Substitutions in a minibinder against a Mesorhizobium HEPN domain protein

The target was the Apea-like HEPN domain-containing protein from Mesorhizobium.

Target sequence: MINPSHDAFPDESNLIGRMVIGYSELDIALCFIGGLALGQKWAVLDALHAIENEGTRLDVISRLIKHVMVARGQDAKFGEAIGALRYCKGVRNQYAHAQWIHINGMLMFTNPKDIPWKPDGQIHWKITSLALLKSQEAYFEYTRKCLMWLEASFSWLEEPLRWPEHMQQPPRQEPSLEQRGQPQS

Starting binder sequence: SLEGMSEEDKKEIISEETDFAREVLSMFGDLIDDEQYEESLEQLRNYLLDQFPELEDFIDEQIDELRER

A model of the two together, with the target as the first chain:
């Protein structure tokens, strides 16, 4: 059975899975915005998907359409959406590349790049919780709504509708590090 | 290409676009009044008719469903 540490954490696993899969939806949404903003939708989408690296694709789209966003007065909201996307990508990468352990009723993870690959090296595990994962998924939903609004504004939703005030940027939550049963320094 | 698409494929695209529009409009909730909501539906209708002028009856059916929420 793959990832046996998750056996006791079905709700957490569901949320992690949603975020891992959900980043692809956000990436594609940004590509559609790029296509609409540049007025050559299918050619732009084809070119962007020739870029295999997700981070490079994000950077390329962002640079290509920044002047359009400035001209429309949407550069601040576009910048927020890009920043939100970068946070979501980081969260997805942490979980998608993670090694998992279940100790003392906690589901914890580390990334291979953070493992000291030597016999007496110490791993500093990051703790998940249902509350953390729900908060992070809510941030993905916020990001998705930002991108949906931007896409609609380039296709059919005309300028009289303003950015919805209830779509305030939520806090960005991060996992805690494992404590070793000693008081923190 | 769009020229090679069946009527069923075109209707699926219209339905997907109206599902997207329903979600977008729901984000505004009580931030817009009924007049702004109707204006947005007319904008969506015109956008879809520009792409699929031969499917006006189906487009109007989908728009009516959005109006009922």
């Amino acid at each position: 059975m793959i990832n046996p540490s998750h056996d006791a954490f079905p709700d957490e696993s569901n949320l992690i899975g949603r975020m891992v899969i959900g980043y692809s939806e956000l990436d594609i949404a940004l590509c559609f915005i790029g296509g609409l903003a540049l007025g050559q939708k299918w050619a732009v989408l084809d070119a962007l998907h020739a870029i295999e690296n997700e981070g490079t694709r994000l950077d390329v789209i962002s640079r290509l359409i920044k002047h359009v966003m400035v001209a429309r007065g949407q550069d601040a909201k576009f910048g927020e959406a890009i920043g939100a996307l970068r946070y979501c990508k980081g969260v997805r990468n942490q979980y998608a590349h993670a090694q998992w352990i279940h100790i003392n009723g906690m589901l914890m993870f580390t990334n291979p790049k953070d493992i000291p690959w030597k016999p007496d090296g110490q791993i500093h595990w990051k703790i998940t919780s249902l509350a953390l994962l729900k908060s992070q998924e809510a941030y993905f939903e916020y990001t998705r709504k930002c991108l949906m609004w931007l896409e609609a504004s380039f296709s059919w939703l005309e300028e009289p509708l303003r950015w919805p005030e209830h779509m305030q940027q939520p806090p960005r939550q991060e996992p805690s590090l494992e404590q070793r049963g000693q008081p923190q320094s | 290409s769009l020229e090679g698409m069946s009527e069923e494929d075109k209707k699926e695209i219209i339905s997907e676009e109206t599902d997207f529009a329903r979600e977008v409009l729901s984000m505004f909730g009580d931030l817009i009044d009924d007049e702004q909501y109707e204006e947005s539906l007319e904008q969506l209708r015109n956008y879809l008719l520009d792409q699929f002028p031969e499917l006006e009856d189906f487009i109007d059916e989908q728009i009516d469903e959005l109006r009922e929420r």

All structures and effects on binding described here were computed, and none has been checked by experiment.

Once L44F+Y47P was made, the binder was predicted to grip the target more loosely than the starting design, which remained the parent. On the binder's second helix, Leu44 had rested against the target's Trp156, and Tyr47 against Ser155 and Trp156. The variant could not be placed reliably on the target. Proline removes the aromatic ring and tends to disrupt a helix, while phenylalanine may have crowded Trp156, so either could have been responsible.

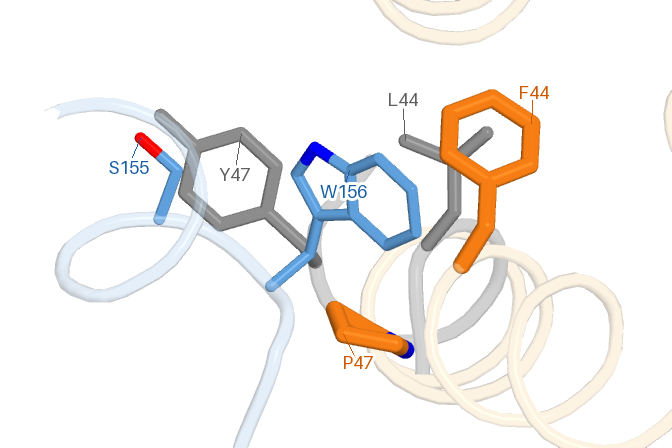
Y47P and L44F beside the target's Ser155 and Trp156, with old side chains in gray, new ones in orange and target residues in blue. These views use one predicted model apiece and draw its polar contacts as dashes; the text counts only contacts that most of the models share.

The L49M+Q51E variant's predicted engagement with the target remained steady, and the parent was kept. Neither position, both on the second helix, touched the target consistently before or after. The binder's Phe28 and Leu31 lost contact with the target's Pro164, and its Met27 lost a backbone hydrogen bond to His166, at little apparent cost.

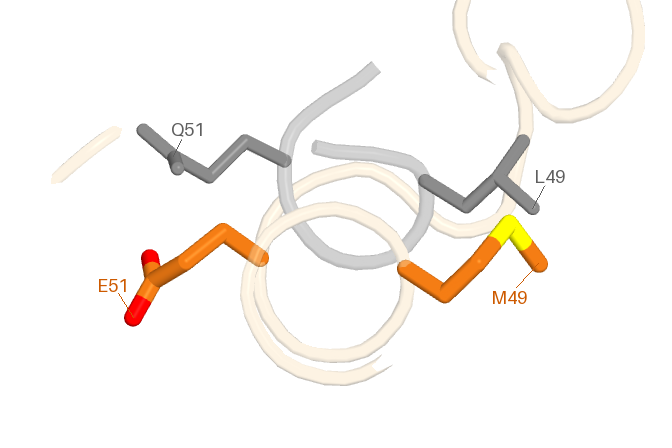
Q51E and L49M, with no target residue near enough to be drawn.

When Q43I was modeled, it came out behind the parent and was dropped. Gln43, on the binder's second helix, had lain against the target's Glu158 and hydrogen bonded to its backbone. Isoleucine's side chain cannot make that bond. No dependable binding pose emerged, but the position plausibly needed a polar group to meet the exposed target backbone.

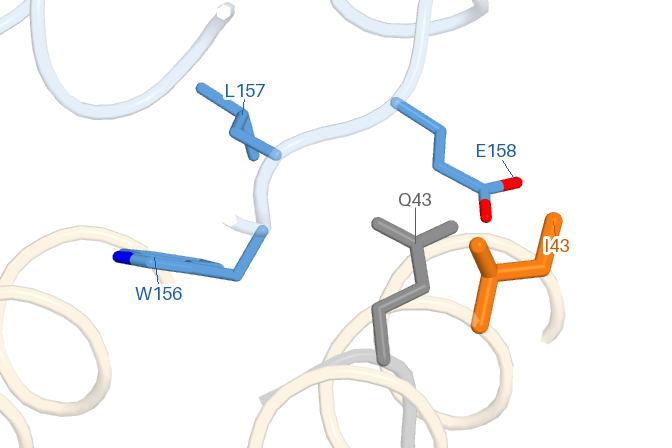
Q43I near the target's Trp156, Leu157 and Glu158, with the variant laid onto the earlier design's pose.

Next came E23Y, which worsened predicted binding and was not kept. Glu23, on the binder's first helix, had formed a salt bridge with the target's Arg144 and touched Met148, although it also sat near the negatively charged Glu141. The tyrosine variant's placement was uncertain. Giving up the salt bridge for a bulky ring probably cost more than relieving the repulsion gained.

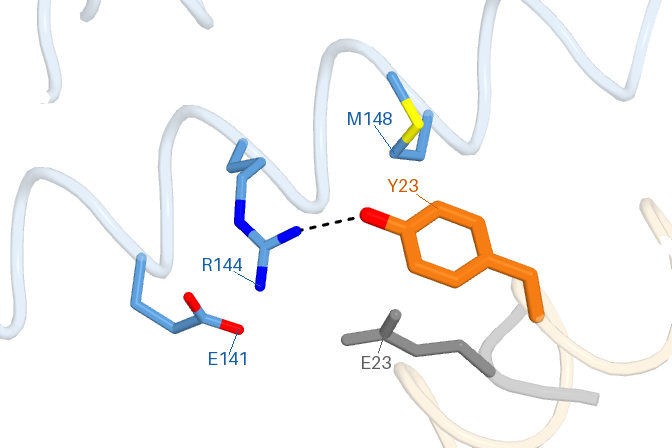
E23Y beside the target's Glu141, Arg144 and Met148.

With L31R+L44I in place, the binder was expected to hold the target far more tightly, and this design became the parent. In the loop between the binder's helices, Leu31 had touched the target's Pro164, whereas Arg31 lay against His166 and hydrogen bonded to it. Ile44 kept leucine's contact with Trp156. The binder's Met27 also picked up the target's Met148, and its Gln43 picked up Trp156. Arginine's reach and polar tip may have suited this edge of the site, but neither substitution was tried alone, so the credit could not be divided.

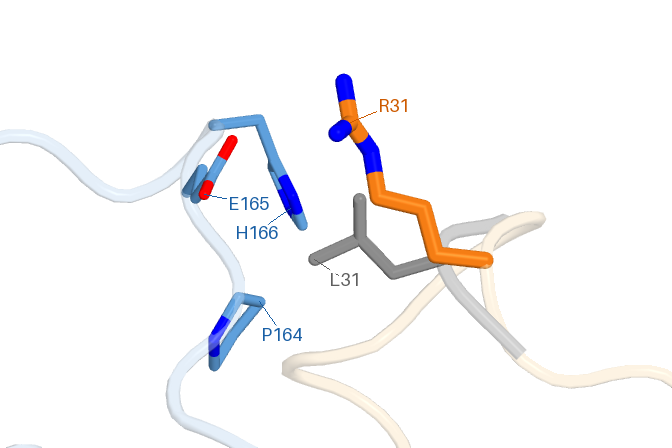
L31R near the target's Pro164, Glu165 and His166.

The Q43N variant's computed engagement with the target intensified, making it the new parent. In the previous parent, the binder's Gln43 had leaned on the target's Trp156 and Glu158 without its original hydrogen bond. Asparagine, one carbon shorter, stayed against Trp156 and hydrogen bonded to that residue's backbone. Together with the isoleucine result, this suggested that the position wanted a polar amide of the right length. Near the binder's N-terminus, Leu2 also gained a contact with the target's Trp42.

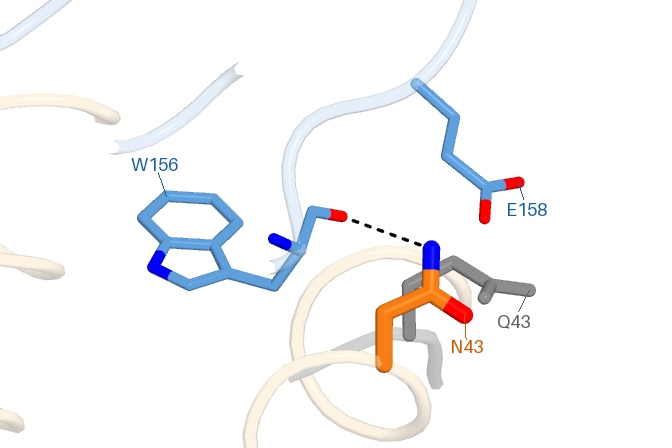
Q43N beside the target's Trp156 and Glu158.

When L2I+E23F was evaluated, it fell far behind the parent in predicted binding and was discarded. The binder's Leu2 had been touching the target's Trp42, and its Glu23 had still been paired with Arg144. The variant found no convincing pose. An aromatic ring at position 23 had again accompanied a setback, which pointed toward the lost salt bridge, though L2I may have contributed.

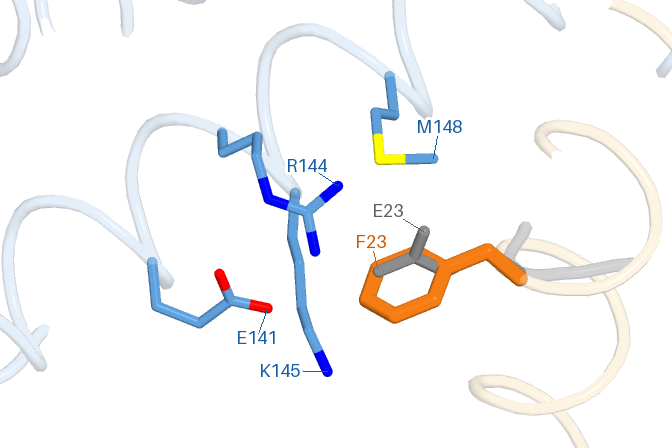
E23F near the target's Glu141, Arg144, Lys145 and Met148, with the variant laid onto the earlier design's pose.

Then came K10L, which left predicted binding about where it was, so the parent stayed. Neither lysine nor leucine at this position on the binder's first helix made lasting contact with the target. The contact between the binder's Leu2 and the target's Trp42 disappeared, suggesting that it had been worth little.

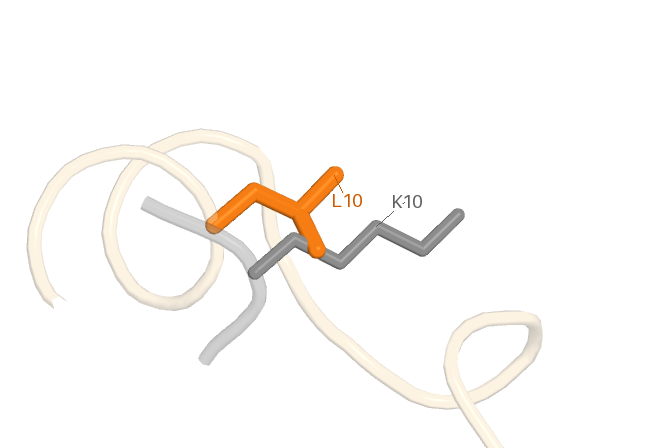
K10L, with no target residue close enough to appear.

Once I32V was introduced, the modeled grip was looser than the parent's, and isoleucine was retained. Ile32, in the binder's loop, had nestled against the target's Leu161, which valine only grazed. Valine has the same branching with one carbon fewer, so the likely cause was a gap left in the hydrophobic packing.

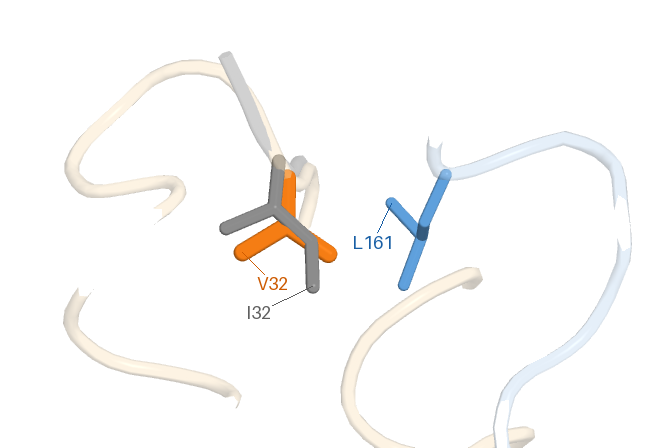
I32V next to the target's Leu161.

The S40Y variant's predicted engagement faded sharply, and it was set aside. Ser40, on the binder's second helix, had just brushed the target's Trp156 and Leu161. With tyrosine there, the complex could not be modeled with confidence. A light contact does not imply spare room, and the ring was probably too large for the space beside those residues.

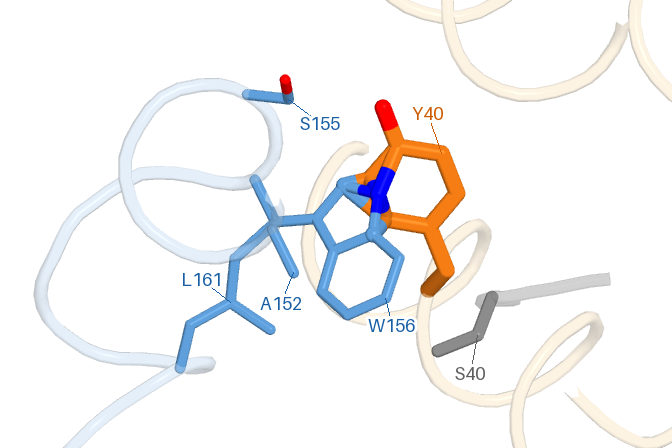
S40Y among the target's Ala152, Ser155, Trp156 and Leu161.

When E17K+Q51Y was modeled, it landed far behind the parent and was not carried forward. Glu17, on the binder's first helix, had sat near the like-charged Glu151 of the target, and Lys17 turned that into a salt bridge while also touching the target's Phe32. Where Gln51 had made no regular contact, Tyr51 lay against the target's Phe32, Lys41, Trp42 and Leu45, with a backbone hydrogen bond to Trp42.

However, the whole binder shifted. Its Phe20 left the target's Glu151 and Ala152 for Trp149, its Glu23 lost Met148 and gained a salt bridge with Lys145, and its Glu16 came near the target's negatively charged Glu25. The attractive new contacts apparently did not repay the disturbance to the central packing, and which substitution drove the shift was unclear.

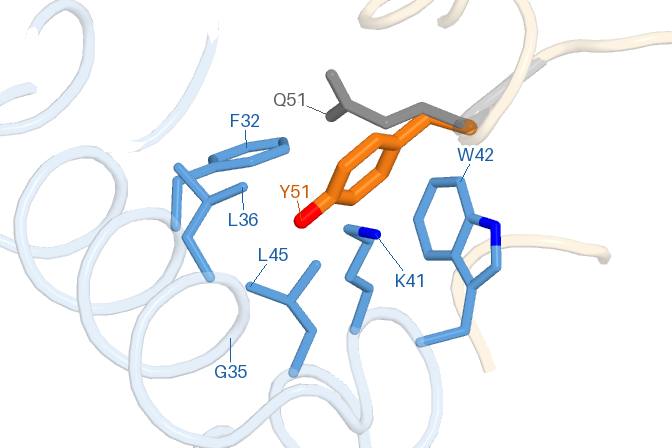
Q51Y near the target's Phe32, Lys41, Trp42 and Leu45, with the old binder laid onto the new pose.

Next was Y47Q, which weakened predicted binding and was dropped. The binder's Tyr47 had covered the target's Ser155 and Trp156, whereas glutamine hydrogen bonded to the side chain and backbone of Ser155 and no longer packed against Trp156. Elsewhere, the binder's Phe20 and Ser40 settled against Trp156 and its Phe28 against Trp149, while its Met27 lost Met148 and its Leu2 lost Trp42. Hydrogen bonds that compete with water were probably a poor exchange for a broad ring against tryptophan.

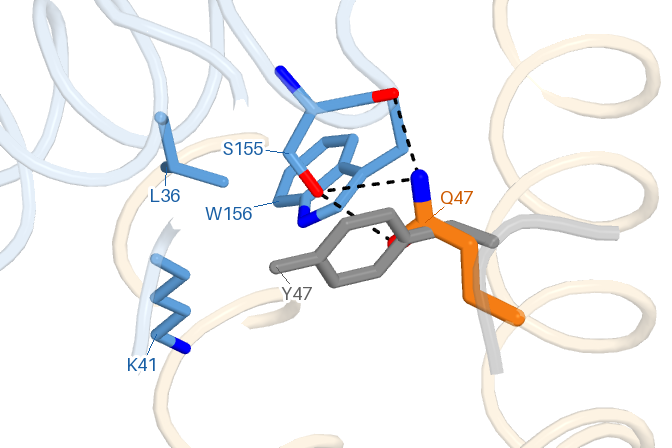
Y47Q with the target's Leu36, Lys41, Ser155 and Trp156.

With R31D+N43I+I44F, the binder was predicted to grip far more loosely, and the parent stood. In the binder's loop, the short, acidic Asp31 lost arginine's hold on the target's His166. On the second helix, Ile43 touched the target's Trp156 and Glu158 but lacked asparagine's hydrogen bond, and Phe44 still met Trp156. The binder's Met27 also lost Met167, and its Leu2 lost Trp42. The missing hydrogen bonds offered a plausible explanation, consistent with Q43I, although the extra bulk of Phe44 could also have mattered.

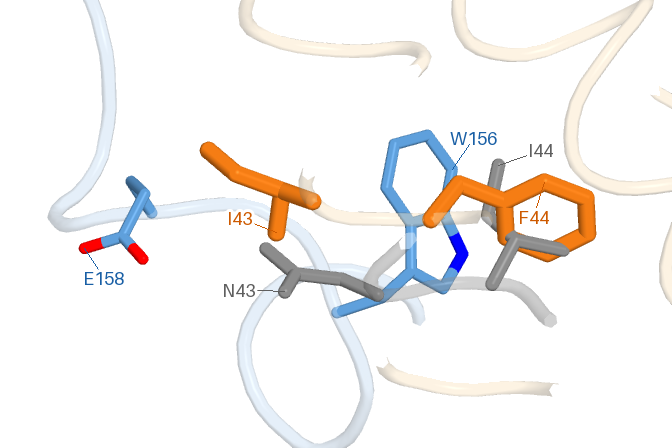
N43I and I44F beside the target's Trp156 and Glu158.

The K10L+M27F+F28Y variant's engagement with the target was predicted to strengthen, and it became the parent with all three substitutions. Leu10 again stayed clear of the target. Farther along the binder's first helix, Phe27 kept methionine's contacts with the target's Lys145, Met148 and Met167, and the backbone hydrogen bond to His166 returned. Tyr28 kept phenylalanine's contacts with Leu161 and Pro164, traded Leu157 for Arg162, and hydrogen bonded to Trp149 and the backbone of Arg162. The binder's Leu2 let go of Trp42.

Because K10L alone had been neutral, the gain probably came from position 27, position 28 or both. Tyrosine, unlike the glutamine tried at position 47, added hydrogen bonds while preserving a ring for packing.

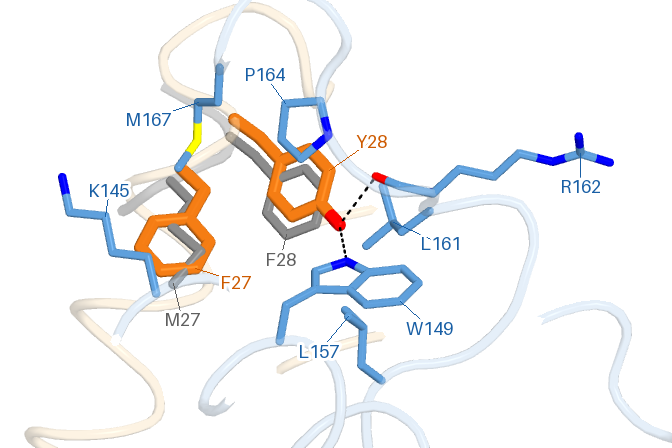
M27F and F28Y among the target's Lys145, Trp149, Leu161, Arg162, Pro164 and Met167.

When R31Y+Y47E was evaluated, its predicted binding came out far behind the parent's, and it was discarded. The binder's Arg31 had rested on the target's His166, while Tyr31 lay against Arg162 and Pro164 instead. Glu47 scarcely reached Ser155 and Trp156, which tyrosine had covered. The binder's Phe20 exchanged Ala152 for Trp156, its Tyr28 gained packing against Trp149, and its Ile32 lost Leu161. Losing the ring at position 47 fitted the earlier proline and glutamine results, but the changes in the loop may have hurt too.

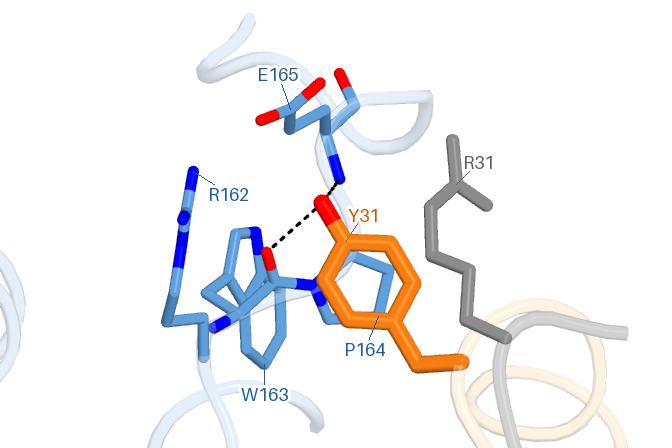
R31Y near the target's Arg162, Trp163, Pro164 and Glu165, with the old binder laid onto the new pose.

The best design overall carried K10L+M27F+F28Y+L31R+Q43N+L44I. It was predicted to bind far better than the starting design, with a confidently modeled interface.

Final binder sequence: SLEGMSEEDLKEIISEETDFAREVLSFYGDRIDDEQYEESLENIRNYLLDQFPELEDFIDEQIDELRER

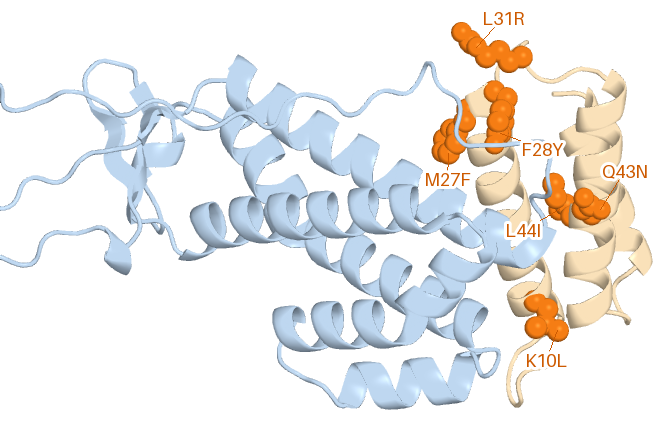
The final complex, with the target in pale blue, the binder in pale orange and side chains that differ from the start as orange spheres.

The predictions favored a close hydrophobic fit along the target's helix from Met148 to Trp156. The binder's Phe20 and Val24 covered Met148 and Ala152, while its Ala21, Val24, Leu25, Ile44 and Tyr47 surrounded Trp156. Of these, only positions 44 and 47 were varied, and the better designs had an aliphatic side chain at 44 and the aromatic ring at 47. Toward the target's following loop, the predictions favored the binder's Phe27 and Tyr28 as a pair, with isoleucine at 32 to reach Leu161.

Around that core, the preferred polar residues were glutamate at binder position 23 for the target's Arg144, asparagine at 43 for the backbone of Trp156, and arginine at 31 for His166, though the arginine was never tested alone. Binder positions 10, 49 and 51 tolerated leucine, methionine and glutamate with little effect. The predictions argued against rings at 23 or 40, isoleucine at 43, shortening Ile32, replacing Tyr47, and adding peripheral contacts that pulled the binder off its central packing.